A binder at this site has to handle greasy and charged surfaces at once. The target, a bacterial DNA-binding transcriptional regulator of the ArsR family, presents helices where leucine and valine lie among acidic and basic side chains, next to a proline-rich N-terminal loop. Our binder is a nanobody. All structures and binding outcomes here are computed, not measured.

Target sequence: MRRTPKPMLLDLVFAALSDATRRGLLTRLIDGEATVGELAEPLQMSLPAVSKHLRVLEDAGLLRRRINGRTHYITANPKPLHEAVNWIERHRQMWEGSFDKPASLVERAPPETPAGETGTPEMA

Starting nanobody: QVQLVESGGGLVRTGGSLRLSCAASGSTSYVVNFKWYRQAPGLQREWIATIRRFLGNDYASSVEGRFTGSRENEETVYLYLNNLEPEDTAVYYCEVFNFRSEDTYWGQGTQVTVSS

In silico complex, binder last:
Amino acid sequence: MRRTPKPMLLDLVFAALSDATRRGLLTRLIDGEATVGELAEPLQMSLPAVSKHLRVLEDAGLLRRRINGRTHYITANPKPLHEAVNWIERHRQMWEGSFDKPASLVERAPPETPAGETGTPEMA
Amino acid sequence: QVQLVESGGGLVRTGGSLRLSCAASGSTSYVVNFKWYRQAPGLQREWIATIRRFLGNDYASSVEGRFTGSRENEETVYLYLNNLEPEDTAVYYCEVFNFRSEDTYWGQGTQVTVSS
């Protein structure tokens, strides 16, 4: 058995986001910095369980940790999310462009939809 | 299963420098970031650095500016300890998290002793 291919950052970000608890943690962090205890309290989870979720997010680069004494302060880091958003948006545009291709010139004036820009399914 | 081996500790004088290393082996494909901790006698273990694969490193305020981490490759990292002071005397540990198994692994530690 040779080495397993190493994950790309995009793989880690999507894996981290696949869990509802982790998405909730990120949503809470949009409202500002929090301690691990503050994040854990509304979840009714043990601190070790919350810490494991936070470590998954941290290793995907989606949060940063600042330590002052024994207290860990957590903030969201949106940079790695940018890659996931770009991938999703790029593919959404391709798919909608394919579906929106010249079905009609008079069909709604929705320039938001890149109707047939290259005239073809630009991105698969 | 990930095994970690720290090395590079030793005895140095105040103002001296050391390079610690941490080598991971085993199932390392999903080991992304390395963390360095230290534990001085009678104190709790203290986080001091995170060496990241995809983003910049982070350091505790107590060591920022004096300690610098780097990656040799995906399985080995270094921590350069500069301008050492007696208060830096501790056992230094590295720690990794396997993103797939969600398990944490620690090395056995390497002793750093800074004499006056």
């Amino acid at each position: 058995m040779r080495r397993t291919p190493k994950p790309m950052l995009l793989d880690l970000v999507f894996a981290a986001l696949s869990d509802a608890t982790r998405r909730g943690l990120l949503t809470r962090l949009i409202d500002g910095e929090a301690t691990v205890g503050e994040l854990a309290e509304p979840l009714q989870m043990s601190l070790p369980a919350v810490s494991k979720h936070l470590r998954v997010l941290e290793d995907a680069g989606l949060l940063r940790r600042r330590i002052n004494g024994r207290t860990h302060y957590i903030t969201a880091n949106p940079k790695p999310l940018h890659e996931a958003v770009n991938w999703i948006e790029r593919h959404r545009q391709m798919w909608e462009g394919s579906f929106d291709k010249p079905a009609s010139l008079v069909e709604r004036a929705p320039p938001e939809t890149p109707a047939g820009e290259t005239g073809t399914p630009e991105m698969a | 299963q990930v095994q970690l081996v720290e090395s590079g500790g030793g005895l140095v004088r105040t103002g001296g420098s050391l390079r610690l290393s941490c080598a991971a082996s085993g199932s390392t494909s999903y080991v992304v970031n390395f963390k360095w901790y230290r534990q001085a006698p009678g104190l709790q273990r203290e986080w001091i650095a995170t060496i990241r694969r995809f983003l910049g490193n982070d350091y505790a305020s107590s060591v920022e500016g004096r300690f610098t981490g780097s990656r040799e490759n995906e399985e080995t990292v270094y921590l350069y300890l500069n301008n050492l002071e007696p208060e830096d005397t501790a056992v230094y540990y590295c720690e990794v998290f396997n993103f797939r198994s969600e398990d944490t692994y620690w090395g056995q530690g390497t002793q750093v002793t800074v004499s006056s």

Numbering runs sequentially along each chain, not by an antibody scheme. Every mutation is in the nanobody, and each variant is built on and compared with the best so far, the working design.

## Ser29Tyr

Ser29 in CDR1 rests on target Thr4 and hydrogen-bonds to its backbone. Would skipping Ser29Tyr mean missing a better binder? No, predicted binding is about the same, so serine stays. The ring lies along target Pro5, Lys6 and Pro7, apparently an even trade for the Thr4 contacts.

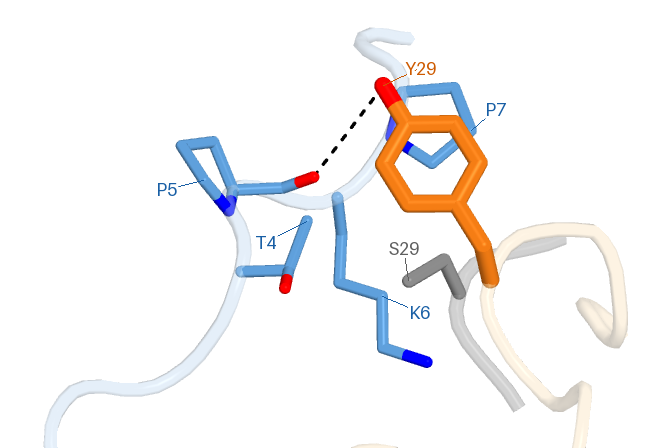
Ser29Tyr by target Thr4 through Pro7, with the old side chain gray, the new one orange and target residues blue. Here and below, any dashes link polar atoms that lie close in one sampled model; the description keeps to bonds found in a majority of the models.

## Glu95Lys and Phe97Glu

In CDR3, Glu95 forms a salt bridge with target Arg55, while Phe97 packs against Arg55 and Val56. Do Glu95Lys and Phe97Glu together cost any binding? Yes, a great deal is predicted to go, and no reliable pose emerges. Charge repulsion and lost hydrophobic packing are both plausible causes.

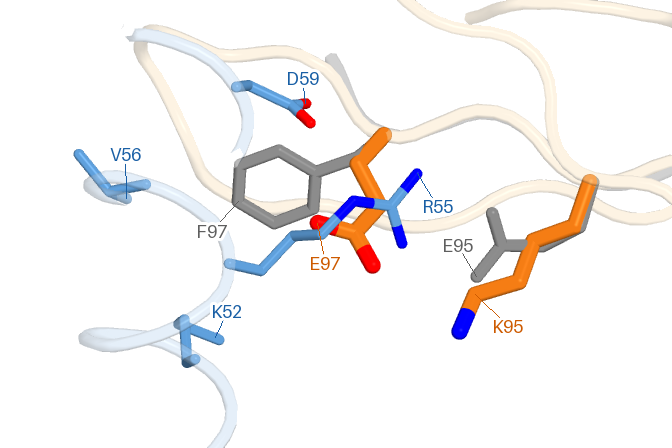
Glu95Lys and Phe97Glu overlaid on the earlier pose, near target Arg55 and Val56.

## Asn33Lys

Asn33 in CDR1 hydrogen-bonds to target Asp59. How would Asn33Lys change engagement? It weakens sharply in the prediction, leaving the placement uncertain. Lysine might seem a natural partner for aspartate, but this spot probably needs asparagine's short reach.

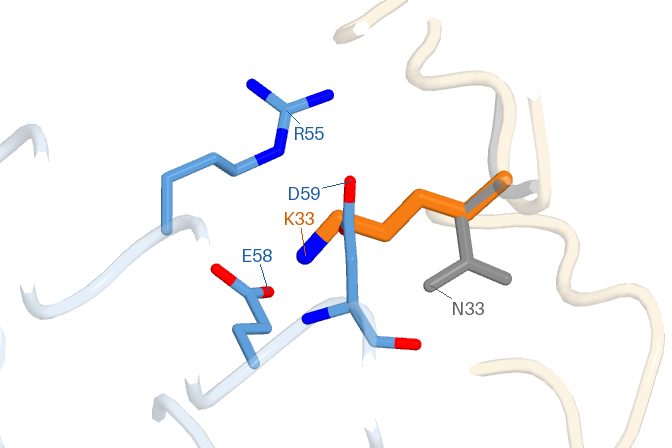
Asn33Lys overlaid on the earlier pose, near target Arg55, Glu58 and Asp59.

## Phe97Tyr

Phe97Tyr adds a hydroxyl to the ring touching target Arg55 and Val56. Is binding better or worse? Far worse, as modelled, with no dependable pose. There may be neither room nor a partner for the hydroxyl.

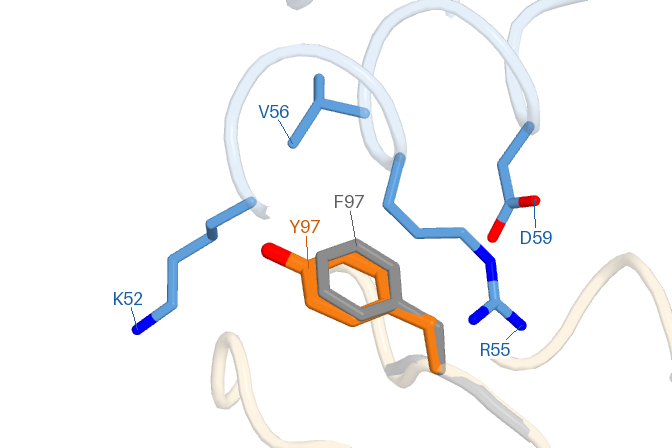
Phe97Tyr overlaid on the earlier pose, near target Lys52, Arg55 and Val56.

## Phe54Ile

Phe54 in CDR2 nestles against target Met8, Leu9 and Leu12. Would Phe54Ile bind more weakly or more strongly? Much more weakly, the prediction suggests, and it finds no convincing pose. Isoleucine is hydrophobic too, but probably cannot cover this patch as a flat ring does.

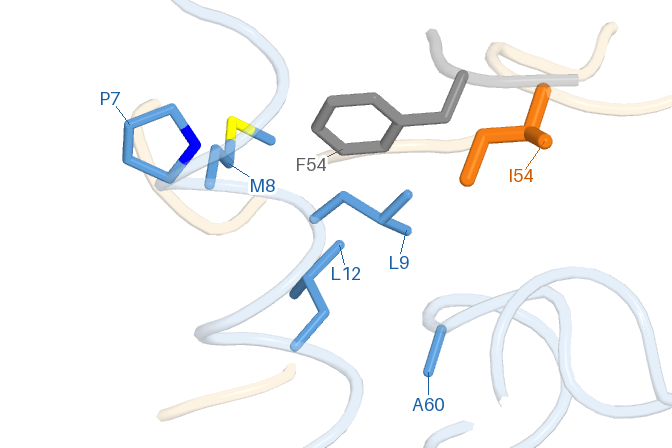
Phe54Ile beside target Met8, Leu9 and Leu12.

## Tyr30Thr

Tyr30 in CDR1 leans on target Pro7. How does Tyr30Thr stack up against the working design? It falls behind in predicted binding. Threonine makes no lasting contact, and the pose shifts. Nanobody Glu102 gains a salt bridge to target Arg22, but contacts with target Thr4, Lys6 and Arg70 are lost. The ring on proline may help hold the nanobody in register.

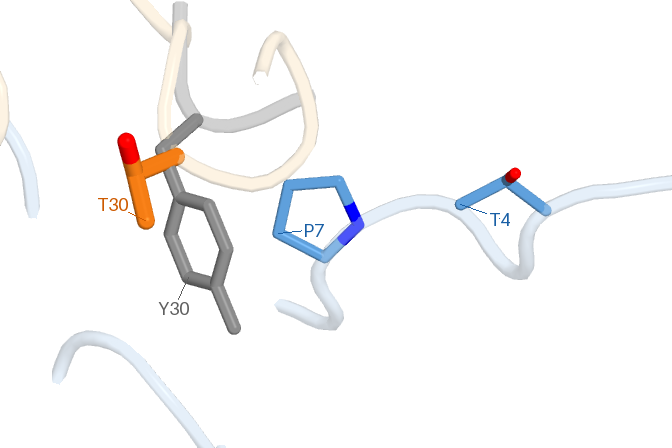
Tyr30Thr near target Thr4 and Pro7.

## Phe99Trp

Phe99 in CDR3 sits among target Leu12, Ala15, Val56, Asp59 and Ala60. Would passing over Phe99Trp sacrifice a better binder? No, predicted binding declines. Tryptophan keeps Leu12 and Ala15 and reaches target Pro7, but loses the other three, while nanobody Tyr30 comes off Pro7. The larger ring seems too bulky to settle in.

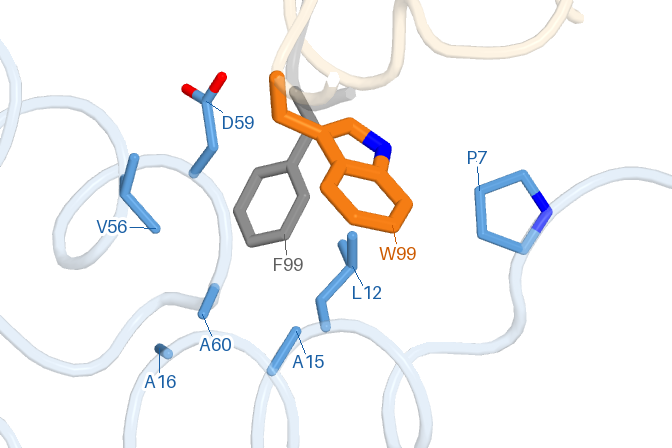
Phe99Trp among target Pro7, Leu12, Ala15 and Val56.

## Phe99Arg

Phe99Arg puts a charge into that same mostly nonpolar hollow. Is there a price in binding? Yes, a steep predicted one, with no trustworthy pose. Even with target Asp59 nearby, burying a long, charged side chain is probably too costly.

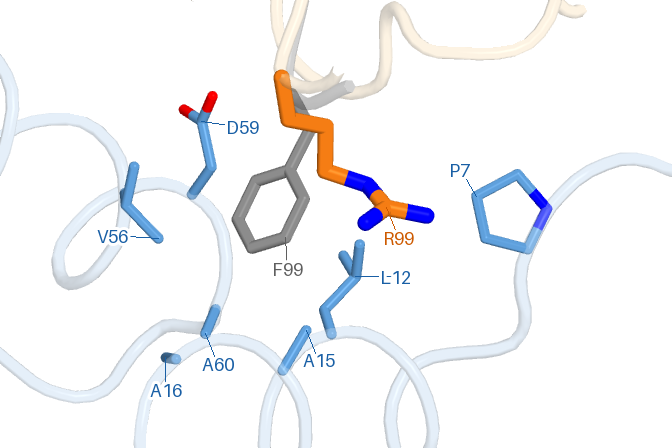
Phe99Arg among target Leu12, Val56 and Asp59.

## Phe97Ser

Phe97Ser removes the ring from target Arg55 and Val56. What happens to engagement? It is computed to weaken greatly, and the pose becomes unreliable. With tyrosine also failing, this position appears to need both bulk and a nonpolar tip.

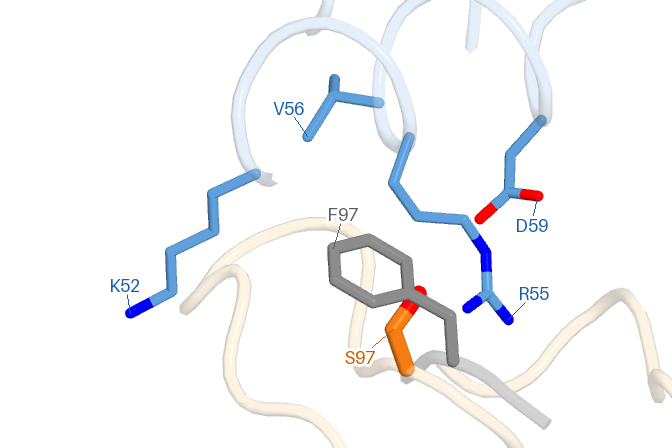
Phe97Ser near target Arg55 and Val56.

## Phe99Leu

Phe99Leu places a smaller, aliphatic side chain where the ring meets target Leu12, Val56 and their neighbors. Does binding rise or fall? It rises in the prediction, and this becomes the working design. Leucine touches target Leu12, Val56 and Asp59, while nanobody Gln44 and Glu102 lose contacts with target Arg70 and Val56, respectively. The contacts alone don't explain the gain, though a compact hydrophobe may fit more comfortably.

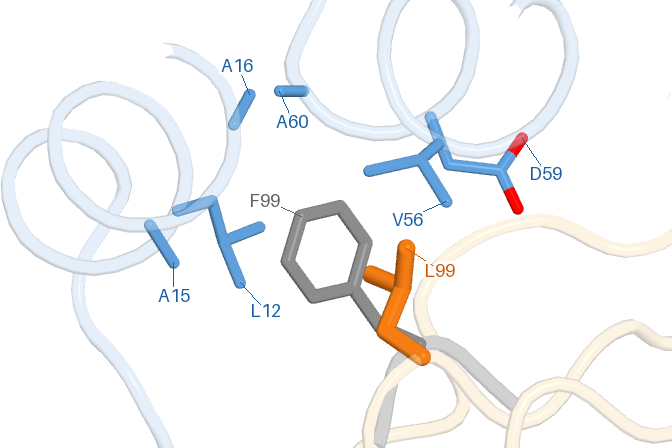
Phe99Leu among target Leu12, Val56 and Asp59.

## Val96Gln

Val96 in CDR3 only grazes target Arg55. Would Val96Gln be weaker or stronger? Far weaker is the forecast, with no settled pose. So faint a contact cannot account for that, but valine may support the shape of CDR3.

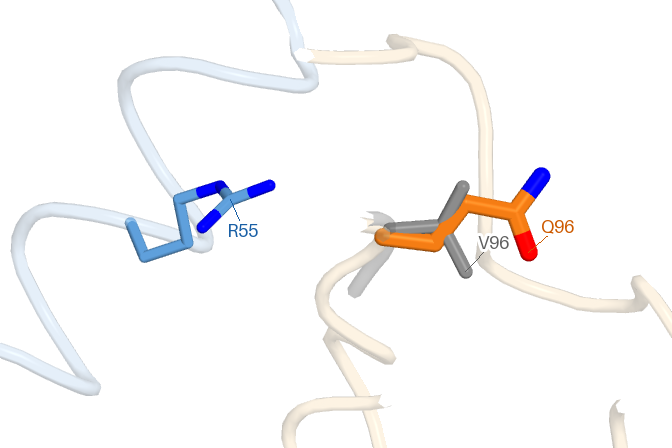
Val96Gln overlaid on the earlier pose, near target Arg55.

## Ser29Lys

Ser29 now simply rests against target Thr4. Where does Ser29Lys stand on binding? Far behind the working design, as predicted. Lysine finds no stable partner, nanobody Glu74 loses its salt bridge to target Lys6, and nanobody Phe97 leaves target Lys52. A positive charge probably sits badly beside this already basic loop.

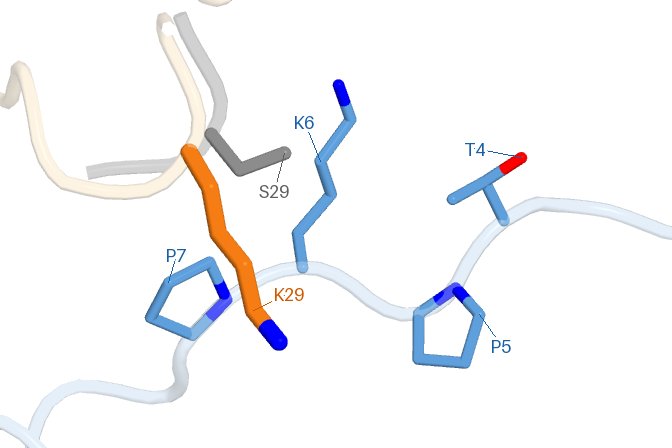
Ser29Lys near target Thr4 through Pro7.

## Asn33His and Val96Glu

Asn33 packs and hydrogen-bonds with target Asp59, and Val96 brushes target Arg55. Would leaving out Asn33His with Val96Glu forfeit a better binder? No, predicted binding plunges and the pose is uncertain. Both positions have already resisted a change, so either could be responsible.

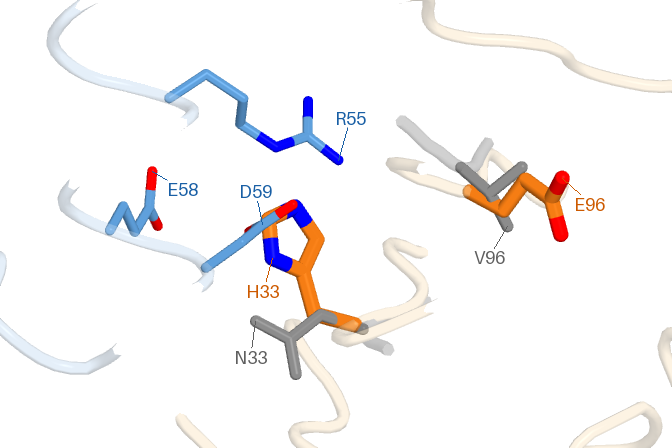
Asn33His and Val96Glu overlaid on the earlier pose, near target Arg55 and Asp59.

## Tyr30Glu and Arg53Thr

Tyr30 lies on target Pro7, whose backbone accepts a hydrogen bond from Arg53 in CDR2. Do Tyr30Glu and Arg53Thr cost anything? Yes, the modelled loss is large, and no credible pose remains. The pair probably removes two holds on one proline, though their shares cannot be separated.

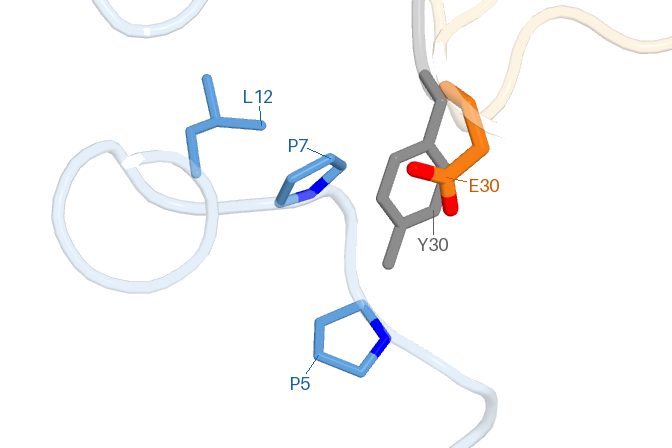
Tyr30Glu near target Pro5, Pro7 and Leu12.

## Arg53Val and Val96Pro

Arg53Val replaces that hydrogen-bond donor to target Pro7, and Val96Pro alters the residue skimming target Arg55. How does engagement respond? It is predicted to drop sharply, without a clear pose. Proline could distort CDR3, so this says little about position 53 alone.

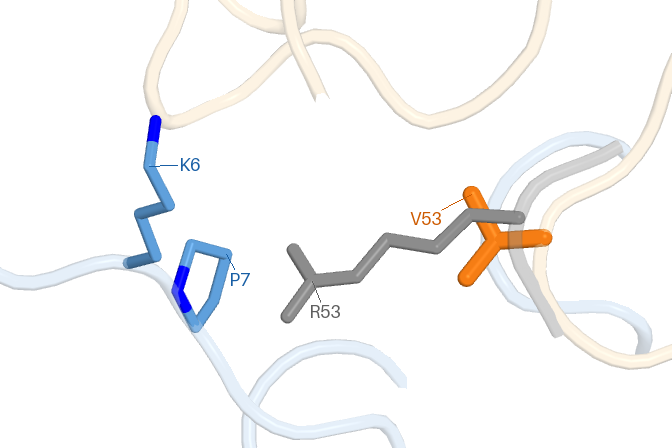
Arg53Val overlaid on the earlier pose, near target Lys6 and Pro7.

## Ser29Tyr alongside Leu99

Ser29 still touches target Thr4. With Leu99 in place, does Ser29Tyr bind better or worse? Better, by prediction, and it joins the working design.

Tyrosine now packs against target Asp11 and hydrogen-bonds to it. Nanobody Leu55, Leu99 and Glu102 gain contacts with target Arg64, Ala60 and Arg22, respectively. Nanobody Tyr30 leaves target Pro7, and nanobody Lys35 loses both a salt bridge to target Glu58 and an unfavorable approach to target Arg65. This mutation made little difference earlier, so its value seems to depend on how Leu99 seats the nanobody.

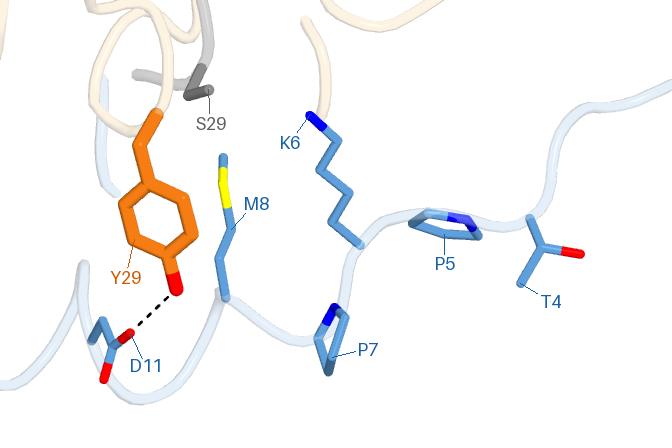
Ser29Tyr near target Thr4, Pro7 and Asp11.

## Arg53Tyr and Phe54Tyr

Arg53 now hardly reaches target Lys6, while Phe54 packs against target Leu9 and Leu12. Would Arg53Tyr with Phe54Tyr be weaker or stronger? Stronger, the prediction says, and both are kept.

Tyr53 lies against target Lys6. Tyr54 covers target Met8, Leu9 and Leu12 and hydrogen-bonds to the backbone of target Pro7 and Leu9. In CDR1, Tyr29 trades its hydrogen bond with target Asp11 for one to the Lys6 backbone and reaches target Arg2. Tyr30 returns from target Leu12 to Pro7, and nanobody Val32 leaves target Asp59. Rings with polar tips plausibly suit this exposed backbone, but neither mutation can be credited alone.

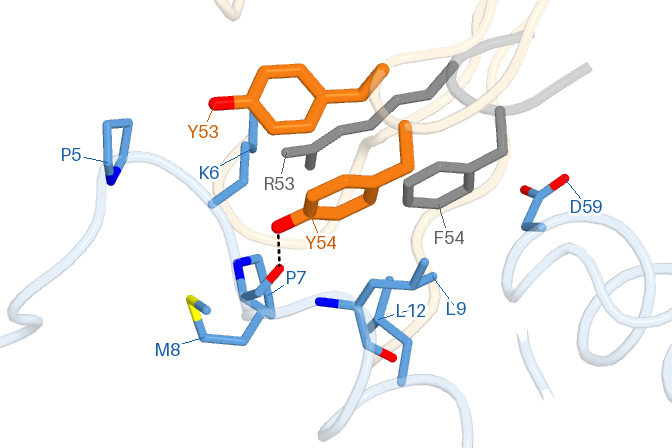
Arg53Tyr and Phe54Tyr beside target Lys6, Pro7, Met8, Leu9 and Leu12.

## The resulting nanobody

The best design overall carries Ser29Tyr, Arg53Tyr, Phe54Tyr and Phe99Leu. It is predicted to bind far better than the starting nanobody, and its interface is modelled with confidence.

Final sequence: QVQLVESGGGLVRTGGSLRLSCAASGSTYYVVNFKWYRQAPGLQREWIATIRYYLGNDYASSVEGRFTGSRENEETVYLYLNNLEPEDTAVYYCEVFNLRSEDTYWGQGTQVTVSS

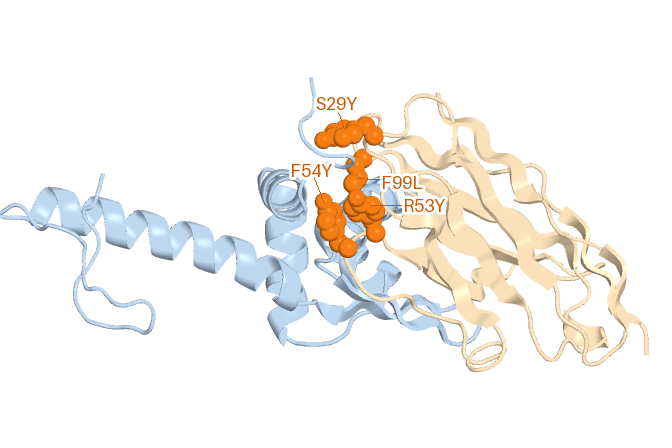
The final complex, with the target pale blue, the nanobody pale orange and the mutated side chains as orange spheres.

## What this target wants

Along the target's N-terminal stretch, from Arg2 to Leu12, the predictions favor aromatic rings: tyrosine at nanobody position 30, at 29 once Leu99 is present, and at 53 and 54 as a pair. Against the helices they favor closely fitted hydrophobes, with nanobody Leu99 between target Leu12 and Val56, and Phe97 on target Arg55 and Val56. They also favor keeping nanobody Asn33 opposite target Asp59, and Val96 despite its slight contact. Nanobody Glu95 retains its salt bridge to target Arg55, though it was never tested alone.

The predictions argue against positive charge at nanobody positions 29, 33 and 99, trading the rings at 30, 54 or 97 for smaller side chains, and adding a hydroxyl at 97 or bulk at 99. A nearby opposite charge on the target is not reason enough to add a charged residue, since fit appears to come first.